# Meeting HPr: how side-chain changes play out in a nanobody interface

The target is HPr, the phosphocarrier protein, here from Collinsella. The binder is a nanobody, a single antibody domain that grips mainly with three loops, CDR1, CDR2 and CDR3.

Target, HPr: MYSKTTTIVNASGLHARPAAVFAKQAGAYESKVTIRNITKASSALDATSMLSIMMLAAKQGDEVEIAAEGADEEKAVDELVQLLEDGCGE

Starting nanobody: QVQLVESGGGLVQAGGSLRLSCAASRSIDGIVEMGWYRQAPGKQRELVADIDILGSTDYADSVKGRFTIARDNAKNTAYLQMNSLKPEDTAVYYCNAFIFGPTLYDLWGQGTQVTVSS

Folding the sequences together gives this model.
Amino acid sequence: MYSKTTTIVNASGLHARPAAVFAKQAGAYESKVTIRNITKASSALDATSMLSIMMLAAKQGDEVEIAAEGADEEKAVDELVQLLEDGCGE
Amino acid sequence: QVQLVESGGGLVQAGGSLRLSCAASRSIDGIVEMGWYRQAPGKQRELVADIDILGSTDYADSVKGRFTIARDNAKNTAYLQMNSLKPEDTAVYYCNAFIFGPTLYDLWGQGTQVTVSS
């Protein structure tokens, strides 16, 4: 298992567009990927489910944890953290 | 083939109101967000408002408190109530729908003109 934390940069948080972009990329890895909202003390949710990501209610400035377990776990976490820090295309 | 069709634009005096509507021409699955963008002559297209399938909204600062976006999920229809209109709101208004399918993509309407006179 490998994990990292990062801060949500999107002005409107992880709303539908960034959630969809993140979920599609999370589904491209062999590893099982989860995300949780540390700031709001959420459980870890399936990072490939756009609806689960939206329900995190992650706002700008919230800290989130991305975790993965599998053959590509470090690549998955590092790239998904970078995607979040880039604003998921926003 | 699916098209977004806008209606409700037109000419109105400053301080007036308009209500824009946007509907898909046929049923489509996977709309996760609908929104309104506008483009004034010589300017870039900018976000006005959007609303997602959970009802969460976002607004441009220039329209907050004056414009309200709503969505009828059953009809895949979005509405933009525009109150206290200003000449600066003059633009072509475009409806957008964001689709979560095998690929991610946007649908756009052809636009409707809103003109606010002094």
């Amino acid at each position: 298992m490998y994990s990292k934390t990062t801060t949500i940069v999107n002005a409107s948080g992880l709303h539908a567009r960034p959630a969809a972009v993140f979920a599609k990329q999370a589904g491209a890895y062999e590893s099982k990927v989860t995300i949780r909202n540390i700031t709001k003390a959420s459980s870890a949710l399936d990072a490939t489910s756009m609806l689960s990501i939206m329900m995190l209610a992650a706002k700008q400035g919230d800290e989130v944890e991305i975790a993965a377990e599998g053959a590509d776990e470090e690549k998955a976490v590092d790239e998904l953290v970078q995607l979040l820090e880039d604003g998921c295309g926003e | 083939q699916v098209q977004l069709v806008e209606s409700g634009g037109g000419l109105v005096q400053a301080g007036g109101s308009l209500r824009l509507s946007c509907a898909a021409s046929r049923s489509i699955d996977g709309i996760v967000e609908m929104g309104w963008y506008r483009q004034a002559p010589g300017k870039q297209r900018e976000l006005v408002a959007d609303i997602d399938i959970l009802g969460s909204t976002d607004y441009a600062d220039s329209v907050k408190g004056r414009f309200t976006i709503a969505r009828d999920n059953a009809k895949n229809t979005a509405y933009l109530q525009m109150n206290s209109l200003k000449p600066e709101d003059t633009a072509v208004y475009y409806c957008n729908a964001f689709i979560f399918g095998p690929t991610l993509y946007d649908l756009w309407g052809q636009g409707t003109q809103v003109t606010v006179s002094s």

Residues are numbered sequentially along each chain, not by an antibody scheme. HPr helps bacteria take up sugars by relaying phosphate through its H15.

The site on HPr combines a helical stretch (A16, R17, A20, V21, K24), a second helical patch (M50, M54) and the loop residues S12 and H15. It is mostly small and greasy, with two positive charges, R17 and K24. In the starting nanobody, V32 and E33 in CDR1 meet M50 and the H15-A16-R17 corner. In CDR2, D52 and L54 lie against M54, while D58 hydrogen-bonds to S12. In CDR3, F98, F100 and L104 cover the greasy helix face, N96 and D106 hold R17, and the backbone of G101 hydrogen-bonds to K24.

Everything said here about binding, structures and outcomes alike, comes from computation; nothing was measured. Each variant is compared with the incumbent, the best design so far, which at first is the starting nanobody.

## D52->H

What happens when the acidic D52 in CDR2 becomes histidine? The variant scores below the incumbent, which stays. D52 rests against the target's M54; H52 makes only light contact with A16 and M54. The loss of aspartate's full negative charge may matter, though the contacts show no partner for that charge.

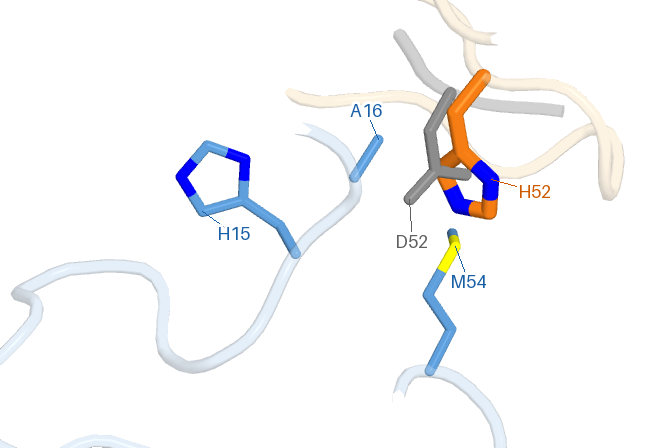
Close-up of D52->H, with the old side chain gray, the new one orange and the target's H15, A16 and M54 blue. Here and below, any dashes link polar atoms that lie close in one sampled model; the description keeps to bonds found in a majority of the models.

## F98->E + F100->W

Can CDR3 take a glutamate at 98 together with a larger ring at 100? Predicted binding is greatly reduced, and the incumbent is kept. F98 lies on the target's R17 and A20, and F100 on A20, K24 and M50. With both mutations, the model settles on no reliable placement. A charged side chain probably suits the greasy A20 surface poorly, but the pair cannot be separated here.

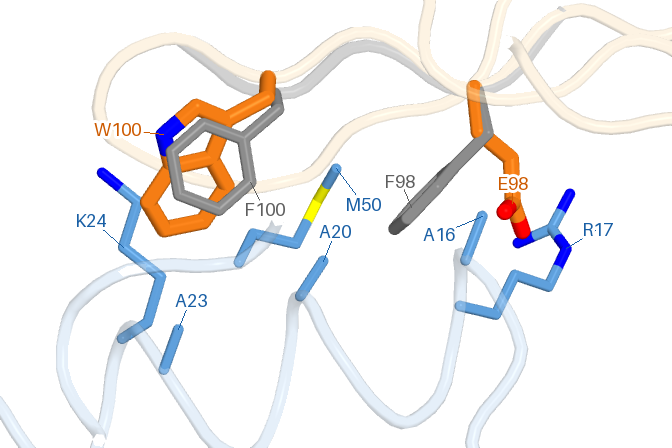
Close-up of F98->E + F100->W, laid onto the earlier design's pose, with the target's A16, R17, A20, A23, K24 and M50.

## D52->A + D58->Y

What if CDR2 gives up both acids, one for a small alanine and one for a tyrosine? This is expected to hurt, so the incumbent remains. A52 only grazes the target's A16 and M54, where D52 sat against M54. Y58 holds no lasting contact, where D58 had a hydrogen bond to S12. Losing that polar link is a plausible cost, but the two mutations share the result.

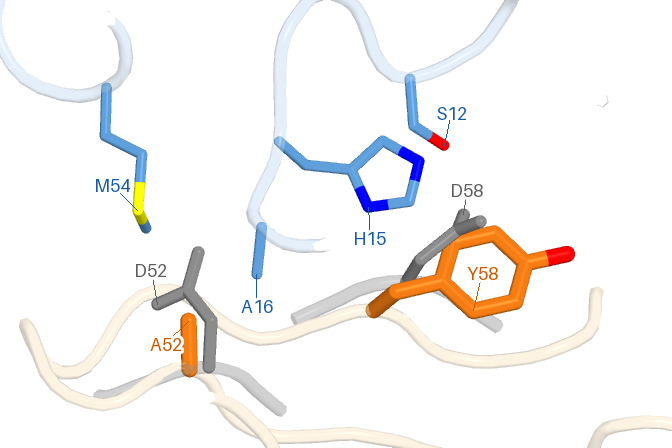
Close-up of D52->A + D58->Y, with the target's S12, H15, A16 and M54.

## F98->Q + P102->D

How does CDR3 fare with a polar glutamine at 98 and an aspartate at 102? Predicted affinity is far lower, and the incumbent does not change. F98 covers the target's R17 and A20, while P102 meets K24 only lightly. The variant has no dependable pose. Losing the aromatic ring at 98 is a likely contributor, though P102->D may share the blame.

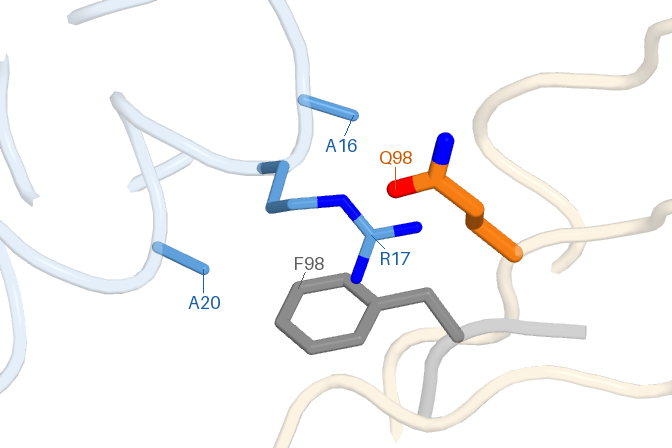
Close-up of F98->Q, with the target's A16, R17 and A20.

## F98->D + L104->E

Could acids replace two of the greasy side chains in CDR3? The variant scores far below the incumbent, which is retained. F98 rests on the target's R17 and A20, and L104 on A20, V21 and K24. After the mutations, the predicted complex is no longer well defined. Acids cannot replace nonpolar contact with A20 and V21, which may outweigh any attraction to the nearby positive charges.

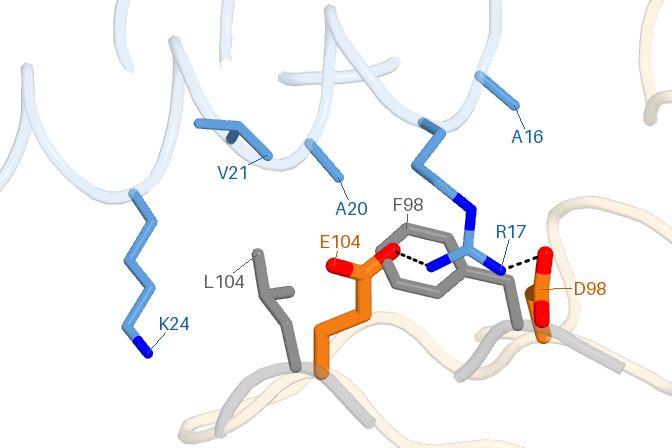
Close-up of F98->D + L104->E, with the target's A16, R17, A20, V21 and K24.

## N96->G

What does the side chain of N96 in CDR3 contribute, if glycine removes it? Predicted binding is essentially unchanged, and the incumbent stays in place. N96 hydrogen-bonds to the target's R17; G96 has no lasting contact, and D58's hydrogen bond to S12 disappears as well. The contacts alone would suggest a cost, so they do not explain this result.

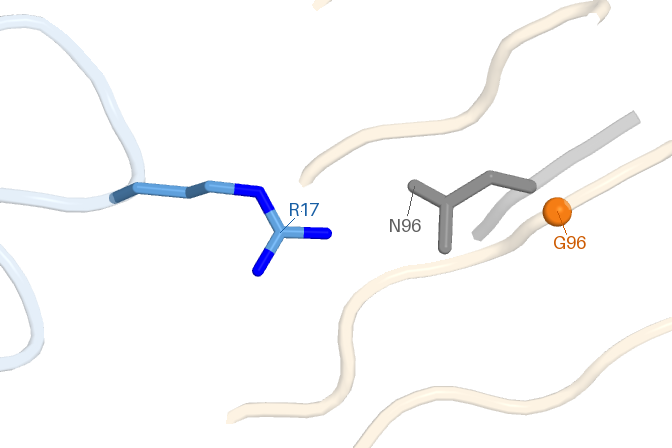
Close-up of N96->G, with the target's R17.

## D106->Y

Can tyrosine take over from D106 in CDR3? The mutation is predicted to impair binding, and the incumbent is kept. D106 forms a salt bridge with the target's R17. Y106 still hydrogen-bonds to R17 and lies against it, but brings no negative charge, which probably weakens the pairing. The hydrogen bonds from D58 to S12 and from N96 to R17 are also lost.

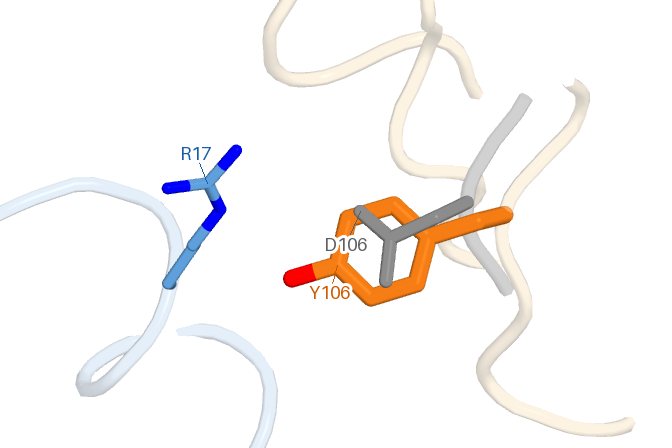
Close-up of D106->Y, with the target's R17.

## D52->M

Would a long, greasy methionine at 52 suit a neighbor like the target's M54? Predicted binding drops sharply, so the incumbent carries on. D52 rests against M54, yet M52 leaves the model without a trustworthy pose. Nonpolar character alone evidently does not replace aspartate here. Its lost charge may matter, but the contacts do not show why.

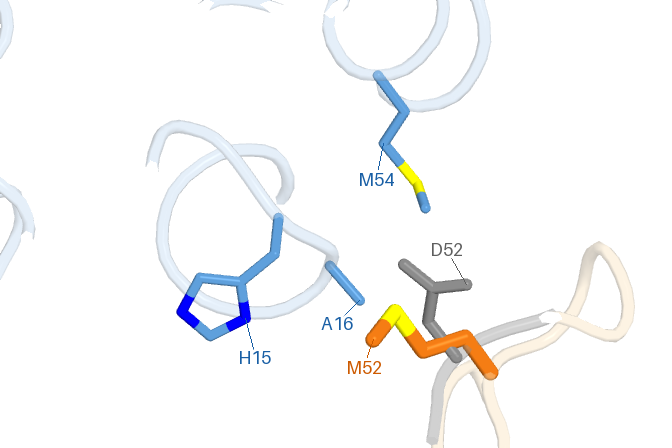
Close-up of D52->M, with the target's H15, A16 and M54.

## D58->R + P102->L

What if D58 in CDR2 becomes a long, positive arginine while P102 in CDR3 becomes leucine? The variant scores above the incumbent and replaces it. D58 hydrogen-bonds to the target's S12; R58 keeps that bond and also lies against S12. At 102, proline and leucine alike touch K24 only lightly. Arginine's greater reach may help, but the two mutations were not tested apart.

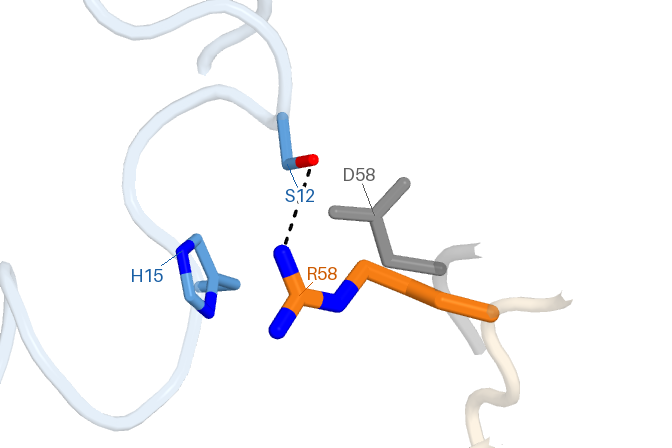
Close-up of D58->R, with the target's S12 and H15.

## N96->A

With R58 and L102 now in the incumbent, what does alanine do at N96? Predicted affinity is lower, and the incumbent holds. N96 hydrogen-bonds to the target's R17, while A96 keeps no steady contact. The lost polar link may explain the drop. Glycine lost it too without a clear penalty, though in the earlier background, so the importance of this bond remains uncertain.

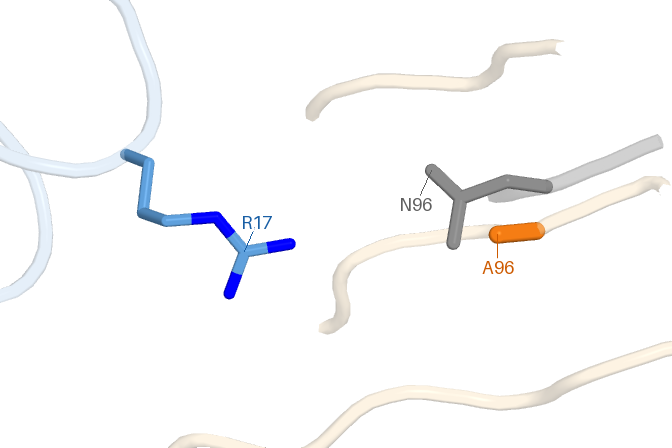
Close-up of N96->A, with the target's R17.

## L54->K + F98->Y

Can CDR2 accept a lysine at 54 while CDR3 trades F98 for tyrosine? This pair is expected to hurt, and the incumbent is unchanged. L54 covers the target's L51 and M54; K54 keeps only M54. F98 lies on R17 and A20; Y98 keeps only R17. E33 gains contact with R17, while R58 no longer rests against S12. Added polarity in greasy surroundings is a plausible cause, from either mutation or both.

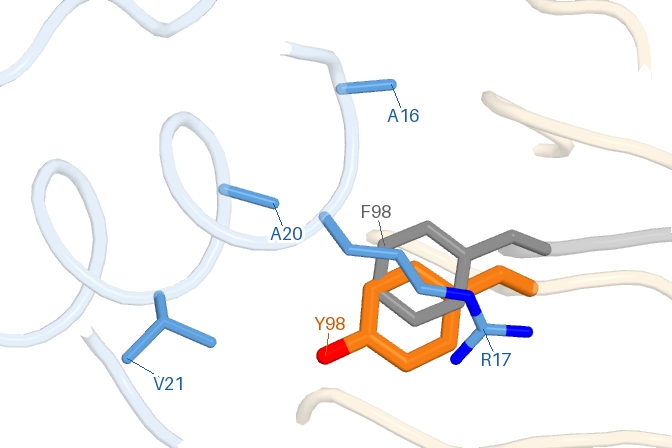
Close-up of F98->Y, with the target's A16, R17, A20 and V21.

## R58->L + F98->S

What follows if R58 becomes a greasy leucine and F98 a small serine? Predicted binding is greatly reduced, leaving the incumbent as it was. R58 hydrogen-bonds to the target's S12 and rests on it, while F98 covers R17 and A20. The variant yields no reliable arrangement. Leucine cannot make R58's side-chain hydrogen bond, and serine lacks the ring, so either loss could contribute.

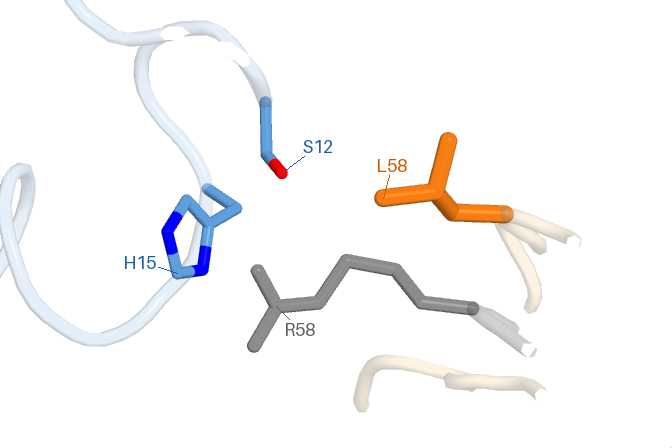
Close-up of R58->L, with the target's S12 and H15.

## D106->E

Is any acid good enough at 106, or does length count? The variant scores below the incumbent, which stays. D106 and E106 both form a salt bridge with the target's R17, so the listed contacts do not explain the drop. Glutamate's longer side chain may simply fit less well.

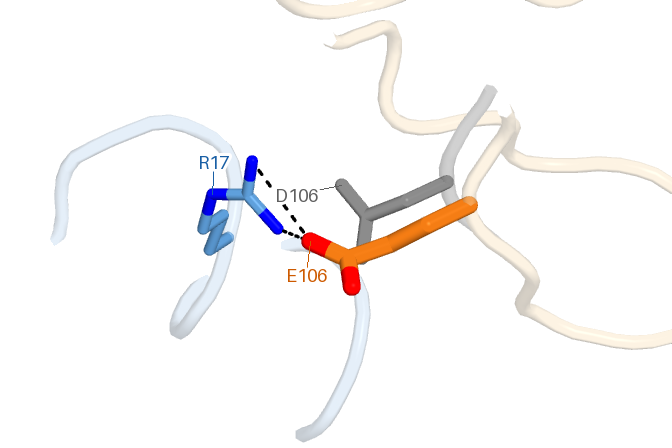
Close-up of D106->E, with the target's R17.

## F100->H

How does histidine, a smaller and more polar ring, do in place of F100? It is predicted to impair binding, and the incumbent is retained. F100 spreads over the target's A20, A23, K24 and M50, whereas H100 reaches only M50. Less greasy contact is the likely reason.

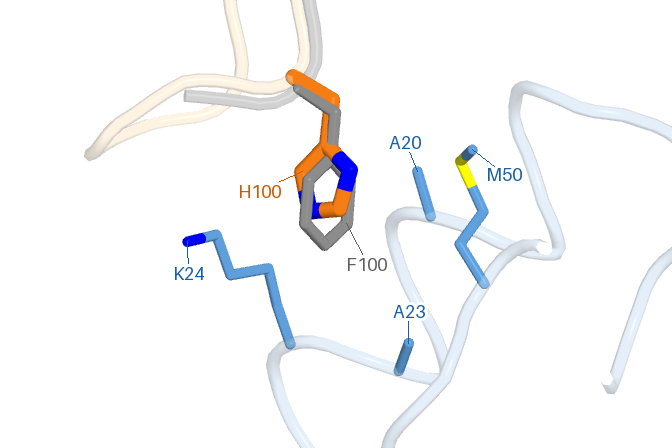
Close-up of F100->H, with the target's A20, A23, K24 and M50.

## D52->Y + L104->M

Can tyrosine at 52 and methionine at 104 work together? Predicted affinity falls a long way, so the incumbent remains. D52 lies against the target's M54, and L104 against A20, V21 and K24. Neither new side chain can be placed with confidence. Methionine is still nonpolar, so lost greasiness is not an obvious cause at 104; losing D52's charge may matter, but the pair hides each share.

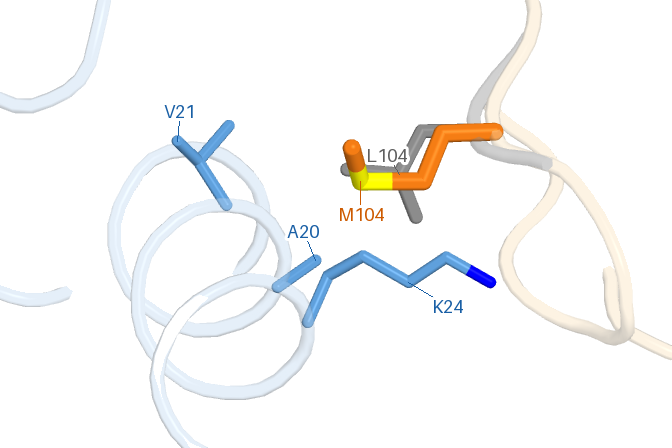
Close-up of L104->M, with the target's A20, V21 and K24.

## E33->T + R58->G

What if E33 in CDR1 becomes threonine and R58 in CDR2 becomes glycine? Predicted binding is reduced, and the incumbent is kept. E33 forms a salt bridge with the target's R17 and rests on A16; T33 only brushes both. R58's contacts with S12 vanish with glycine. V32 gains A16, but F98 loses A20. Removing two charged side chains likely costs polar pairing, though the shares are unknown.

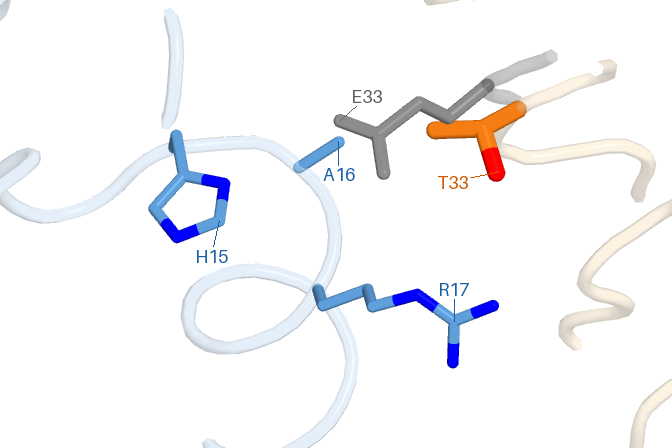
Close-up of E33->T, with the target's H15, A16 and R17.

## V32->S + D52->A

Do a smaller, polar serine at 32 and an alanine at 52 suit the site? The variant scores below the incumbent, which does not change. S32 still rests on the target's M50, as V32 does, while A52 has only slight contact with A16 and M54 in place of D52's firmer hold on M54. Serine's polarity beside M50 may also count, but the pair leaves this open.

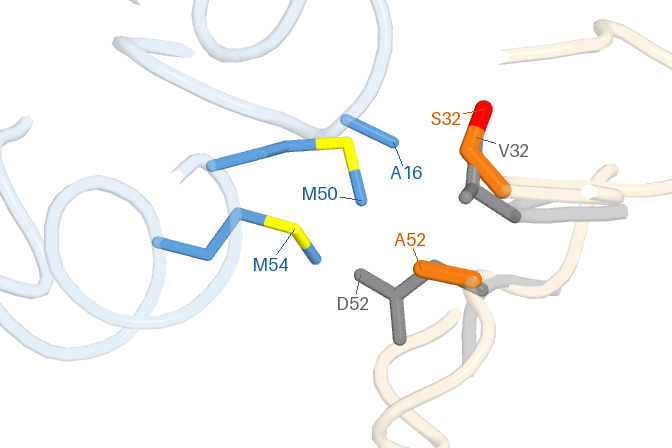
Close-up of V32->S + D52->A, with the target's A16, M50 and M54.

## F100->W

What does tryptophan at 100 do when F98 stays in place? Predicted binding is improved, and the variant becomes the incumbent. F100 covers the target's A20, A23, K24 and M50; W100 keeps all but M50. Around it, V32 gains A16 and A20, and D52 gains A16, while E33 loses A16 and F98 loses A20. The larger aromatic surface may help by favoring this rearranged packing.

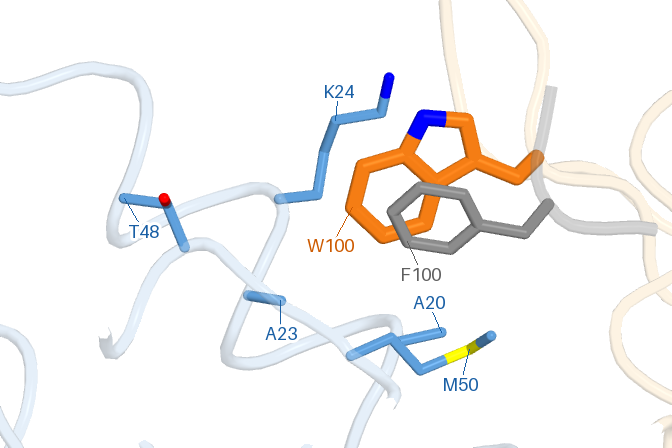
Close-up of F100->W, with the target's A20, A23, K24, T48 and M50.

## F98->I + D106->V

Can two greasy, non-aromatic side chains stand in for F98 and D106? The variant scores far below the incumbent, which stays. F98 now rests on the target's R17 and V21, and D106 holds R17 by a salt bridge. With the mutations, no pose can be relied on. Isoleucine lacks the ring and valine the charge, so both may weaken the hold on R17.

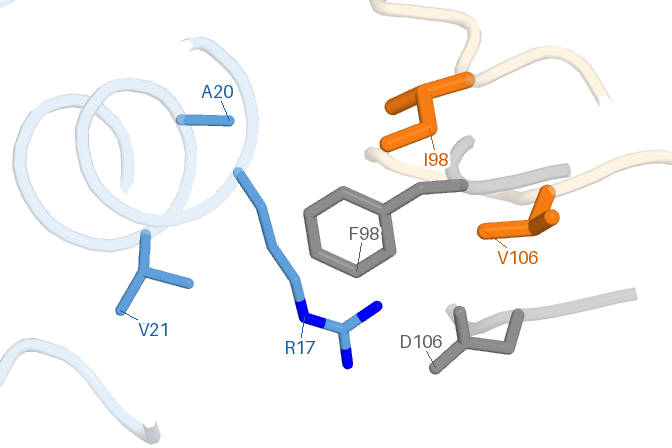
Close-up of F98->I + D106->V, with the target's R17, A20 and V21.

## The final design

The best design overall carries D58->R, P102->L and F100->W, and is predicted to bind far better than the starting nanobody.

Final nanobody: QVQLVESGGGLVQAGGSLRLSCAASRSIDGIVEMGWYRQAPGKQRELVADIDILGSTRYADSVKGRFTIARDNAKNTAYLQMNSLKPEDTAVYYCNAFIWGLTLYDLWGQGTQVTVSS

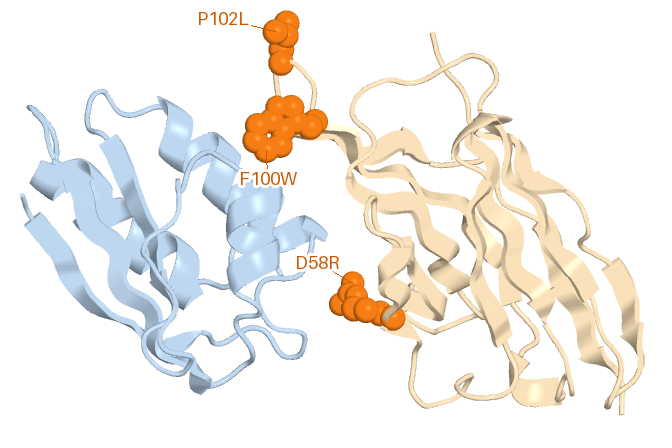
The whole final complex, with the target pale blue, the binder pale orange and the side chains that differ from the start shown as orange spheres.

## What HPr wants from a binder

The predictions favor a greasy, aromatic center with charged and polar groups around it. At 100, a large aromatic ring over A20, A23 and K24 is best: tryptophan scores above phenylalanine, and histidine below it. At 98, phenylalanine is the safest choice. Every replacement lowers the score, with tyrosine's variant falling less than the others, but each came with a second mutation. Leucine at 104 belongs on A20, V21 and K24; its replacements were also tested only in pairs.

R17 calls for negative charge. Aspartate at 106 is favored over both tyrosine and glutamate, so charge and size both seem to count. E33 adds a second salt bridge, though its own worth was never isolated. N96 offers a hydrogen bond to R17 of uncertain value.

In CDR2, keep aspartate at 52: histidine and methionine each do worse alone, for reasons the contacts leave unclear. Leucine at 54 suits L51 and M54, and valine at 32 suits A16, A20 and M50, with support only from paired mutations. Arginine at 58 reaches S12 and H15 in the final design, but its gain arrived together with P102->L.

What the predictions advise against is putting acids or small polar groups on the greasy helix face, and giving up the negative charges that face R17.